The starting design is a nanobody that sits against its target, a DUF2190 family protein, using all three CDRs and a little of its framework. Nothing here has been measured: every structure and every effect on binding is a prediction.

Target sequence: MPERRITVAKNYVEDGKTIEIVATTSLKSGDLVQVGDMFAVAVTDIAAGSAGTGIAEGVFSIPKLTTEDIAVGKKVYLKDNVVQTDATGSLPYVGVVWAPAANGDETVPVKING

Starting nanobody: QVQLVESGGGLVQVGGSLRLSCVVSGSGDITGIMGWYRQAPGKRREMVADITPDGRTHYAGSVKGRFTISRDNAKKTSYLQMNNVKPEDTGVYYCRLLALGIYWGQGTQVTVSS

Structure prediction before any mutation:
Amino acid sequence: MPERRITVAKNYVEDGKTIEIVATTSLKSGDLVQVGDMFAVAVTDIAAGSAGTGIAEGVFSIPKLTTEDIAVGKKVYLKDNVVQTDATGSLPYVGVVWAPAANGDETVPVKING
Amino acid sequence: QVQLVESGGGLVQVGGSLRLSCVVSGSGDITGIMGWYRQAPGKRREMVADITPDGRTHYAGSVKGRFTISRDNAKKTSYLQMNNVKPEDTGVYYCRLLALGIYWGQGTQVTVSS
């Protein structure tokens, strides 16, 4: 067999791109899910009480506070199931804005966990 | 499993009033920004109004002063009171929930006649 080139450390486990999530309420594909101090995006619809796969990296179109203008690179936090830039109240950190969003936009591109 | 059901659409005379309702049902106690959108024939779907869980409202300029959005969090319901309706208000009105993801109703027809 051709010798494999070793490009990873001996304590390597996986690329860290996906994580198991357990739905406490029914989830649709594309829904943002909190996993401890981080977030994932549901790959498929997941019934309440069931486990599924969440994507733990990348840029996703995330629901935002509709009246907010948000510049690229701003940190966003979860409140009332949408993201906003105001972190007041120790809100969960979601990620950084990847492209600007205007007042009236429903979503903003966010690099999750970034 | 999250479902949004609109009601209250129909025929209304110019200058008249109509009240739309939208009930969120299914999966648990999901909450978020509730809104109303409309689509006239040959046009893109446009925002009409939205309201946050704590009652902050935002209106399209074309309906400001004539339409009022409200919500009852206990009933998981939003309302759109349409007053002094105009021919340009004709279209299909969609309820939307913005909460971790985006959920839409099937729409209800509003027709403004002279």

Numbering runs sequentially along each chain, not by an antibody scheme. In CDR3, the binder's L100 nestles among target L32, L78 and N81 and makes backbone-to-backbone hydrogen bonds with L32 and N81. Nearby, the binder's R96, L98 and framework Y37 gather around target E106, while its Y103 reaches target K28 and D31. CDR1 sets I33 against target L65 and V82, and CDR2 meets the target's loops at T66, T67 and D80.

The first mutant carries P53D and L100S, and its predicted association with the target is strongly disfavored relative to the running best, for now the starting design. The binder's P53 rests against target D80, so an aspartate there would bring like charges together, while serine at 100 gives up most of a hydrophobic side chain. The mutant has no reliable placement on the target, and either edit could be responsible.

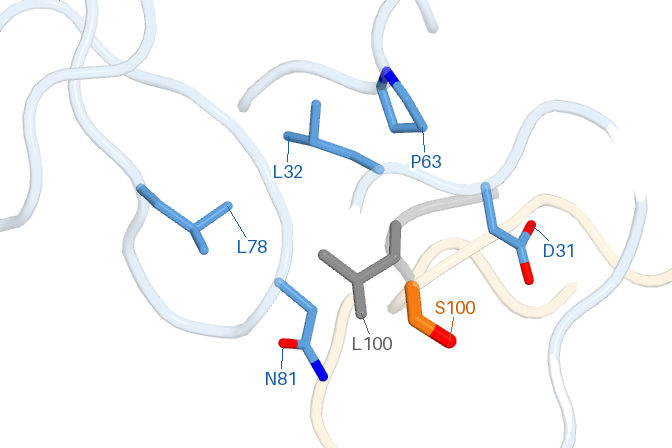
L100S overlaid on the earlier design's pose near target L32, L78 and N81, with the old side chain gray, the new one orange and target residues blue. Each close-up shows one of several predicted models, with close polar atoms joined by dashes; the discussion ignores those that don't recur across predictions.

L100S alone is expected to lower affinity sharply, so it is enough to explain the previous result. Serine could in principle make the same backbone hydrogen bonds, yet no convincing complex emerges. I infer that those bonds depend on a nonpolar side chain seated against target L32 and L78.

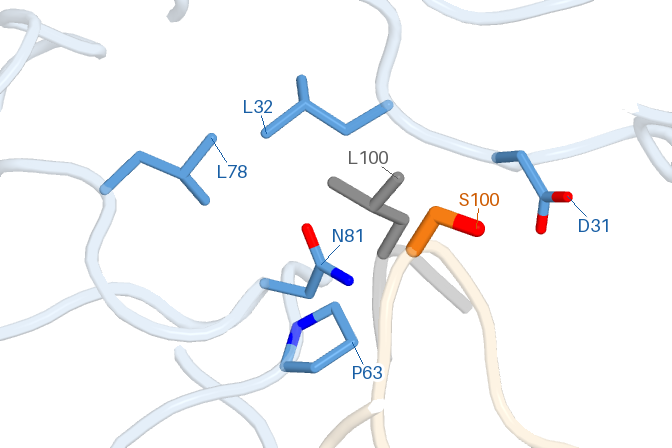
L100S overlaid on the earlier design's pose, with target D31, L32, P63, L78 and N81.

The A99P variant shows greatly reduced binding in the prediction. The binder's A99 only grazes target N81, but it immediately precedes the hydrogen-bonded backbone of residue 100. Proline removes an amide hydrogen and restricts the backbone, which could distort this stretch of CDR3, although the modelled complex is too uncertain to show it.

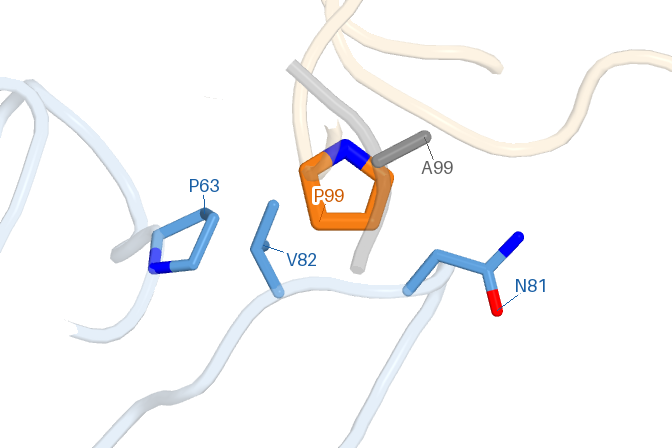
A99P overlaid on the earlier design's pose, beside target P63, N81 and V82.

The computed affinity conferred by L98Q with I102A trails that of the running best by a wide margin. The binder's L98 lies against target P63 and E106, and I102 brushes both of these and T107. The edits strip hydrophobic surface from two sides of the CDR3 tip, and the mutant finds no settled position. I cannot divide the loss between them.

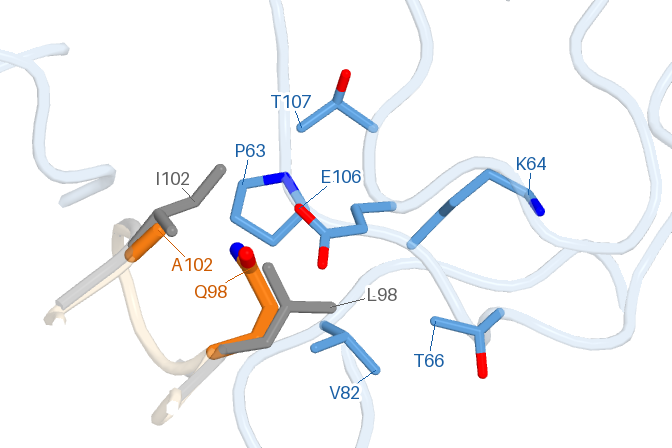
L98Q and I102A overlaid on the earlier design's pose, near target P63, E106 and T107.

The binder bearing S27F and L98Q is predicted to stick far worse than the running best, again without a dependable pose. Its S27, in CDR1, only skims target T25 and S26. Since L98Q appears in both of these losses, a polar amide against target P63 is the natural suspect, but the added phenylalanine could also be at fault.

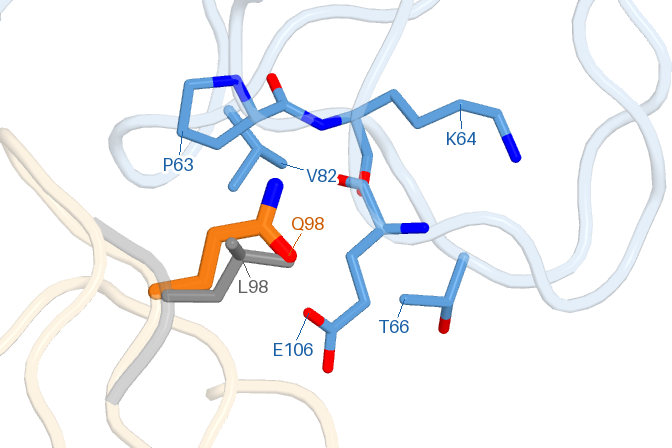
L98Q overlaid on the earlier design's pose, with target P63, K64, T66, V82 and E106.

If the binder takes on G101M, its engagement with the target will likely be severely impaired. G101 passes lightly over target D31 and P63, and with methionine there the docking becomes uncertain. Glycine may be needed because space is short, or because the CDR3 turn uses backbone angles that other residues adopt poorly.

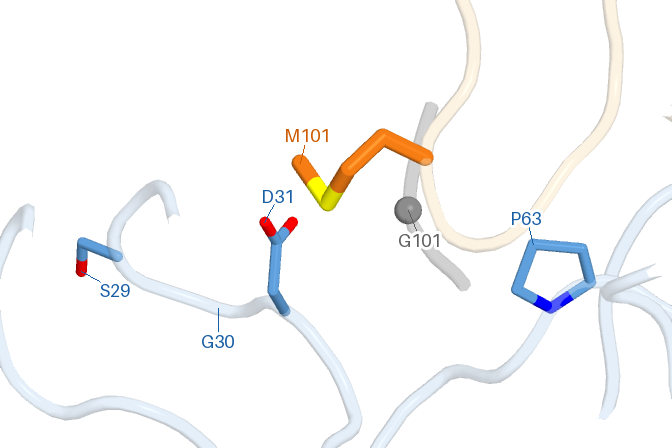
G101M beside target S29, G30, D31 and P63.

For the binder carrying L98F, the modelled association is heavily disfavored relative to the running best. Phenylalanine keeps the position hydrophobic, but leucine's fit against target P63 and E106 gives way to no well-defined arrangement. Together with the glutamine mutants, this suggests that both shape and nonpolar character matter here.

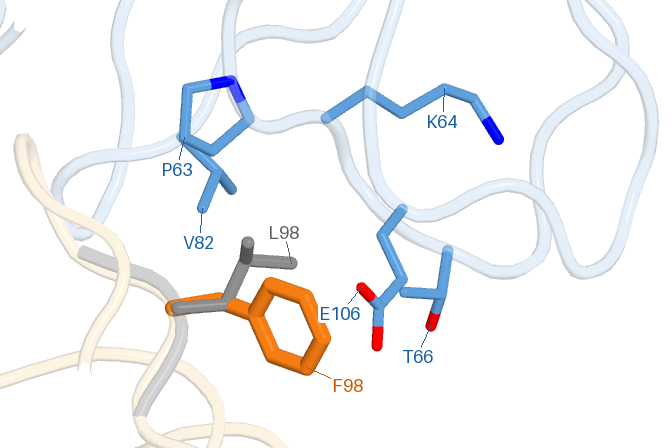
L98F overlaid on the earlier design's pose, near target P63 and E106.

P53V in the binder is expected to raise affinity substantially, and this mutant becomes the running best. Valine leans on target D80 just as proline did, so the contacts do not explain the gain. Perhaps releasing proline's backbone constraint lets CDR2 settle more comfortably while keeping a small, uncharged side chain by the aspartate.

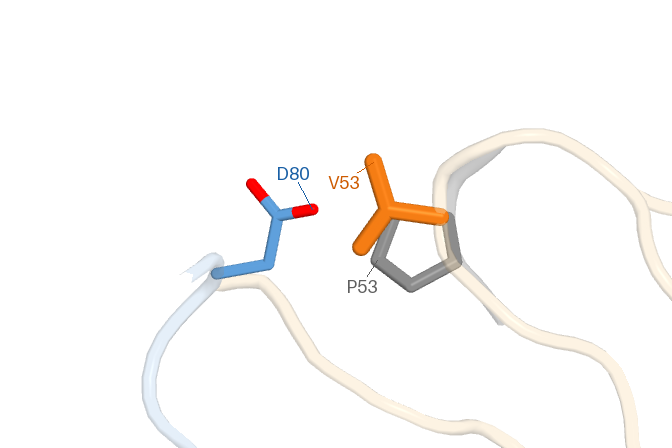
P53V next to target D80.

The variant with I30S and R96S, built on the V53 design, shows essentially unchanged predicted binding and is not kept. The binder loses R96's salt bridge to target E106 and I30's faint touch on target N81, and neither serine makes a steady contact. Meanwhile, its S27 and D29 gain hydrogen bonds to target S26 and N81 respectively, and its T31 comes against target D80. The salt bridge therefore looks dispensable in this setting, possibly because CDR1 compensates.

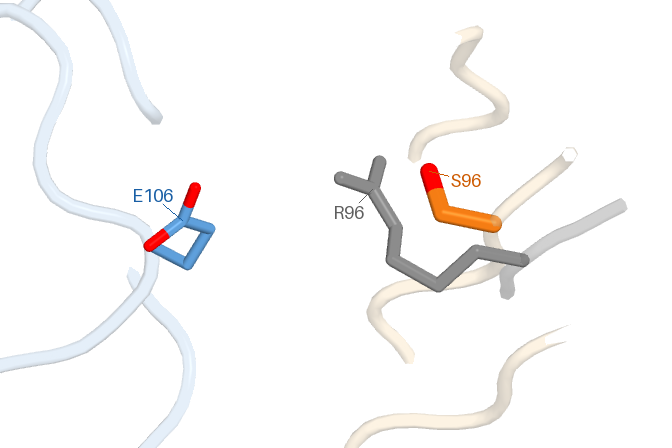
R96S and target E106.

The predicted affinity conferred by I33W falls far below that of the running best. The binder's I33 fits against target L65 and V82, a small hydrophobic patch well matched to an aliphatic side chain. Tryptophan leaves the complex poorly defined, most plausibly because its rigid double ring is too large for the space.

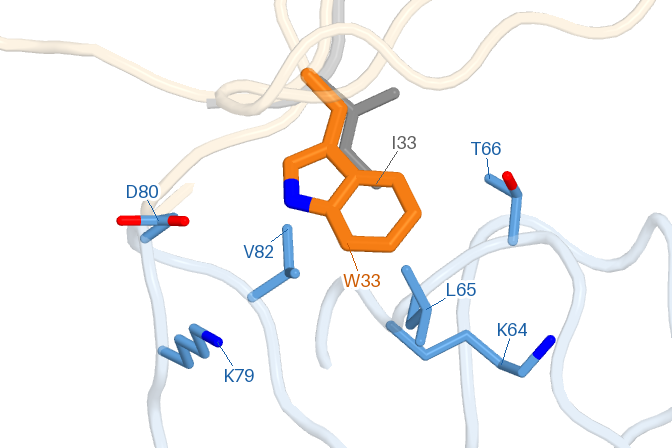
I33W overlaid on the earlier design's pose, near target L65, T66, D80 and V82.

The binder bearing G32Y is computed to hold the target much less well than the running best. Its G32 makes only glancing contact with target D80, and the tyrosine mutant cannot be placed with confidence. The glycine sits between two contacting binder residues, T31 and I33, so a large ring could crowd the target's loop or reshape CDR1.

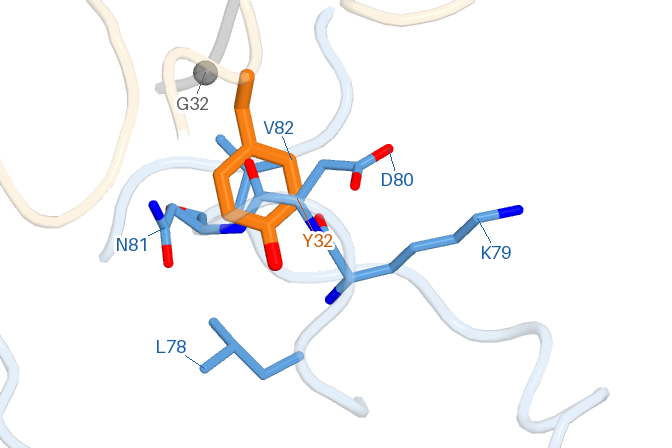
G32Y overlaid on the earlier design's pose, beside target L78, K79, D80, N81 and V82.

If the binder takes on D50N, its engagement will likely be greatly weakened. Here a pose survives: the aspartate's hydrogen bond to target T66 is gone, and asparagine merely brushes target T66 and E106. The two side chains are almost the same size, so I read this as a preference for the carboxylate, a stronger acceptor for the threonine's hydrogen bond.

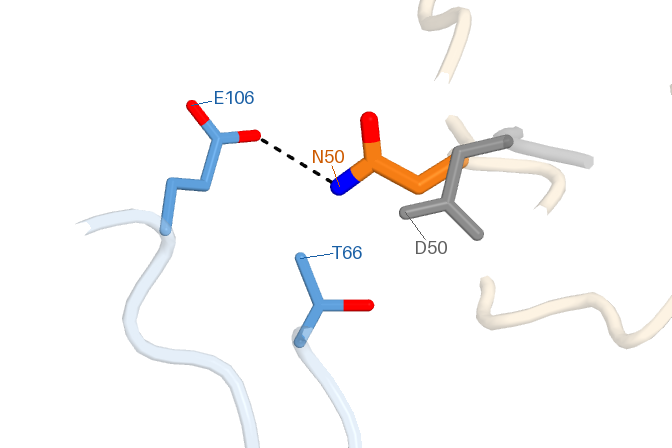
D50N with target T66 and E106.

For the binder carrying H58T and L100F, the predicted association is favored over the running best, and both edits are carried forward. Threonine at 58 largely withdraws from target T67, which histidine lay against. Phenylalanine at 100 keeps the backbone hydrogen bonds to target L32 and N81, and the side-chain contacts with these and L78. A larger nonpolar group may fill that site better, consistent with the loss on serine, but neither edit is tested alone.

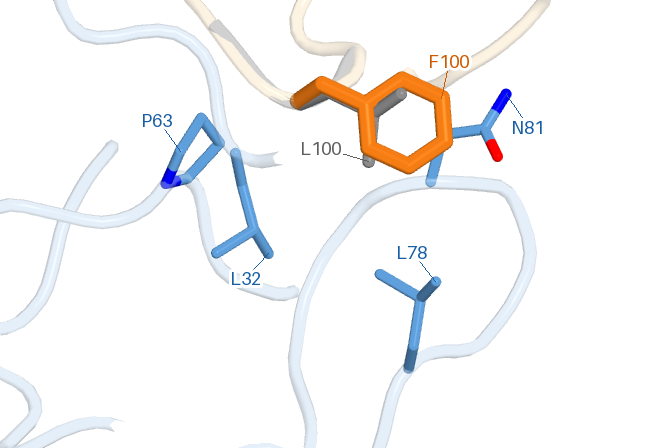
L100F among target L32, P63, L78 and N81.

A99D in the binder is expected to lower affinity drastically. In the running best, A99 just reaches target N81 and V82, and with aspartate no trustworthy complex forms. A charge in these close quarters would probably be hard to hydrate, and the side chain may simply be too big.

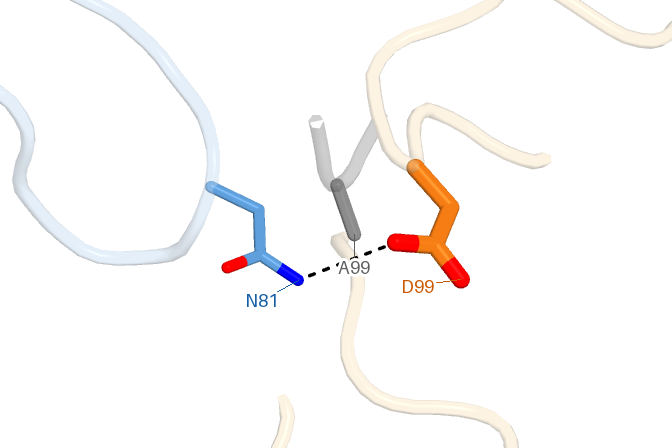
A99D next to target N81.

The variant with A99Q and Y103Q shows much weaker modelled binding and no clear docking position. The binder's Y103 lays its ring against target K28 and hydrogen-bonds to target D31, a combination glutamine would struggle to reproduce. However, replacing A99 has already proved costly by itself, so this result says little about the tyrosine.

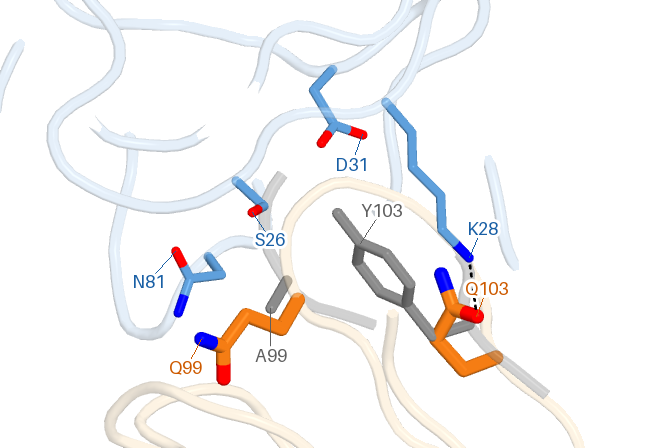
Y103Q and A99Q, with target S26, K28, D31 and N81.

The computed affinity conferred by T52L exceeds that of the running best, and the edit is kept. Threonine hardly reaches target L65, whereas leucine makes full contact, and the binder's D50 now also sits snugly against target T66. The likely benefit is a longer nonpolar side chain covering more of the leucine that the binder's I33 already touches.

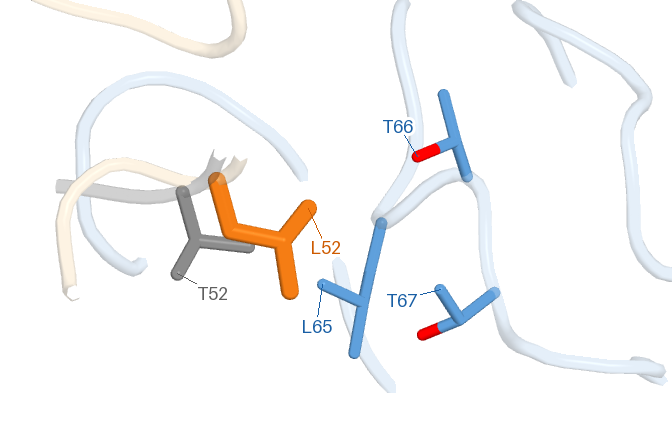
T52L beside target L65, T66 and T67.

The binder bearing A99I and Y103H is predicted to stick far worse than the new running best, with its placement unresolved. Histidine keeps a ring for target K28 but lacks tyrosine's reach toward target D31, and isoleucine adds branched bulk near target N81. Every mutant that replaces A99 loses heavily, whatever the new chemistry, which suggests tight space there, though the histidine may share the blame.

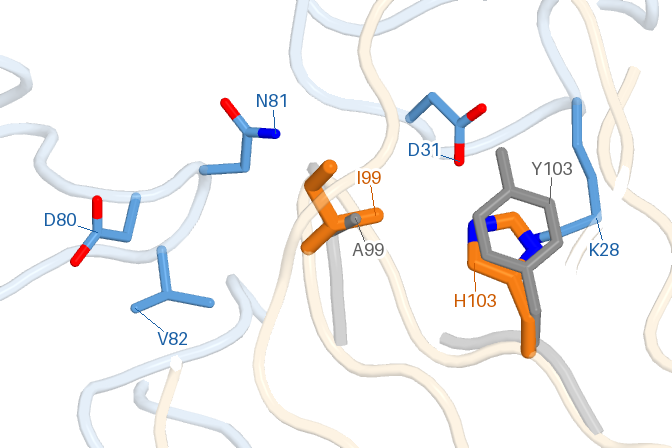
Y103H and A99I overlaid on the earlier design's pose, near target K28, D31, N81 and V82.

If the binder takes on I33V and I102L, its engagement will likely be badly impaired, and no stable pose is found. In the running best, I33 contacts target L65, T66 and V82, while I102 rests on target T107 and makes a backbone hydrogen bond to target K28. Valine shortens the first side chain and leucine moves the branch of the second. Such conservative edits point to a close fit at one or both positions.

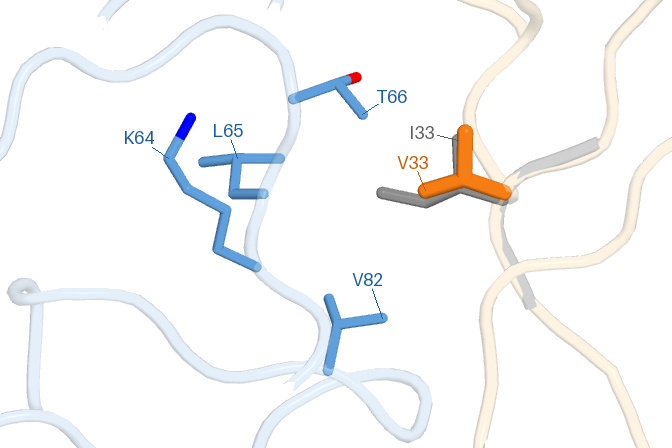
I33V overlaid on the earlier design's pose, with target K64, L65, T66 and V82.

For the binder carrying G101F, the predicted association is strongly disfavored relative to the running best. The ring does make contact with target G30 and D31, and the binder's I102 gains contact with target E106. But F100 loses its backbone hydrogen bond to target L32, Q1 loses its bond to target S26, and D50 eases away from target T66. A side chain at 101 seems to displace the binder, which would also account for the methionine result.

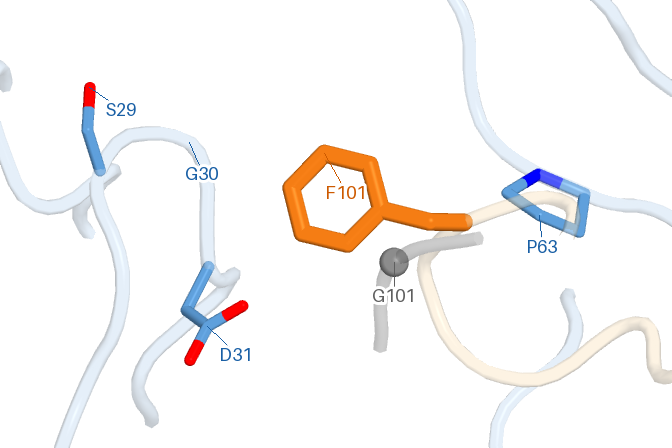
G101F beside target S29, G30, D31 and P63.

The best design overall carries T52L, P53V, H58T and L100F. It has a confidently modelled interface and is predicted to bind far better than the starting nanobody.

Final sequence: QVQLVESGGGLVQVGGSLRLSCVVSGSGDITGIMGWYRQAPGKRREMVADILVDGRTTYAGSVKGRFTISRDNAKKTSYLQMNNVKPEDTGVYYCRLLAFGIYWGQGTQVTVSS

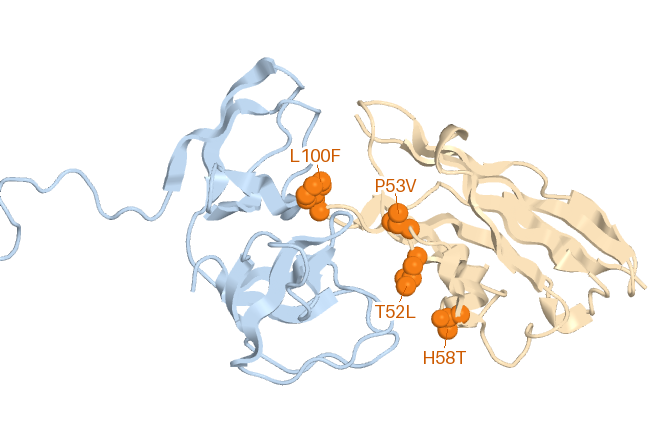
The whole final complex, with the target pale blue, the binder pale orange and the side chains that differ from the start as orange spheres.

What the predictions favor against this target is a closely fitted CDR3 backed by nonpolar contacts from CDR1 and CDR2. Binder position 100 wants a large hydrophobe, leucine or phenylalanine, against target L32 and L78, with its backbone bonded to target L32 and N81. Its neighbors do best small, with alanine at 99 and glycine at 101, and leucine suits 98 beside target E106. Target L65 is best covered by the binder's I33 and L52, target T66 favors an aspartate at 50, and target D80 is better served by valine than proline at 53.

The binder's I102 and Y103 are sensible to retain, though neither is changed in isolation, whereas its R96 salt bridge and H58 contact can each be given up alongside another edit. The predictions argue against serine at 100, bulk at glycines 32 and 101, larger aromatics at 33 and 98, any of the tested replacements for A99, and neutralizing D50.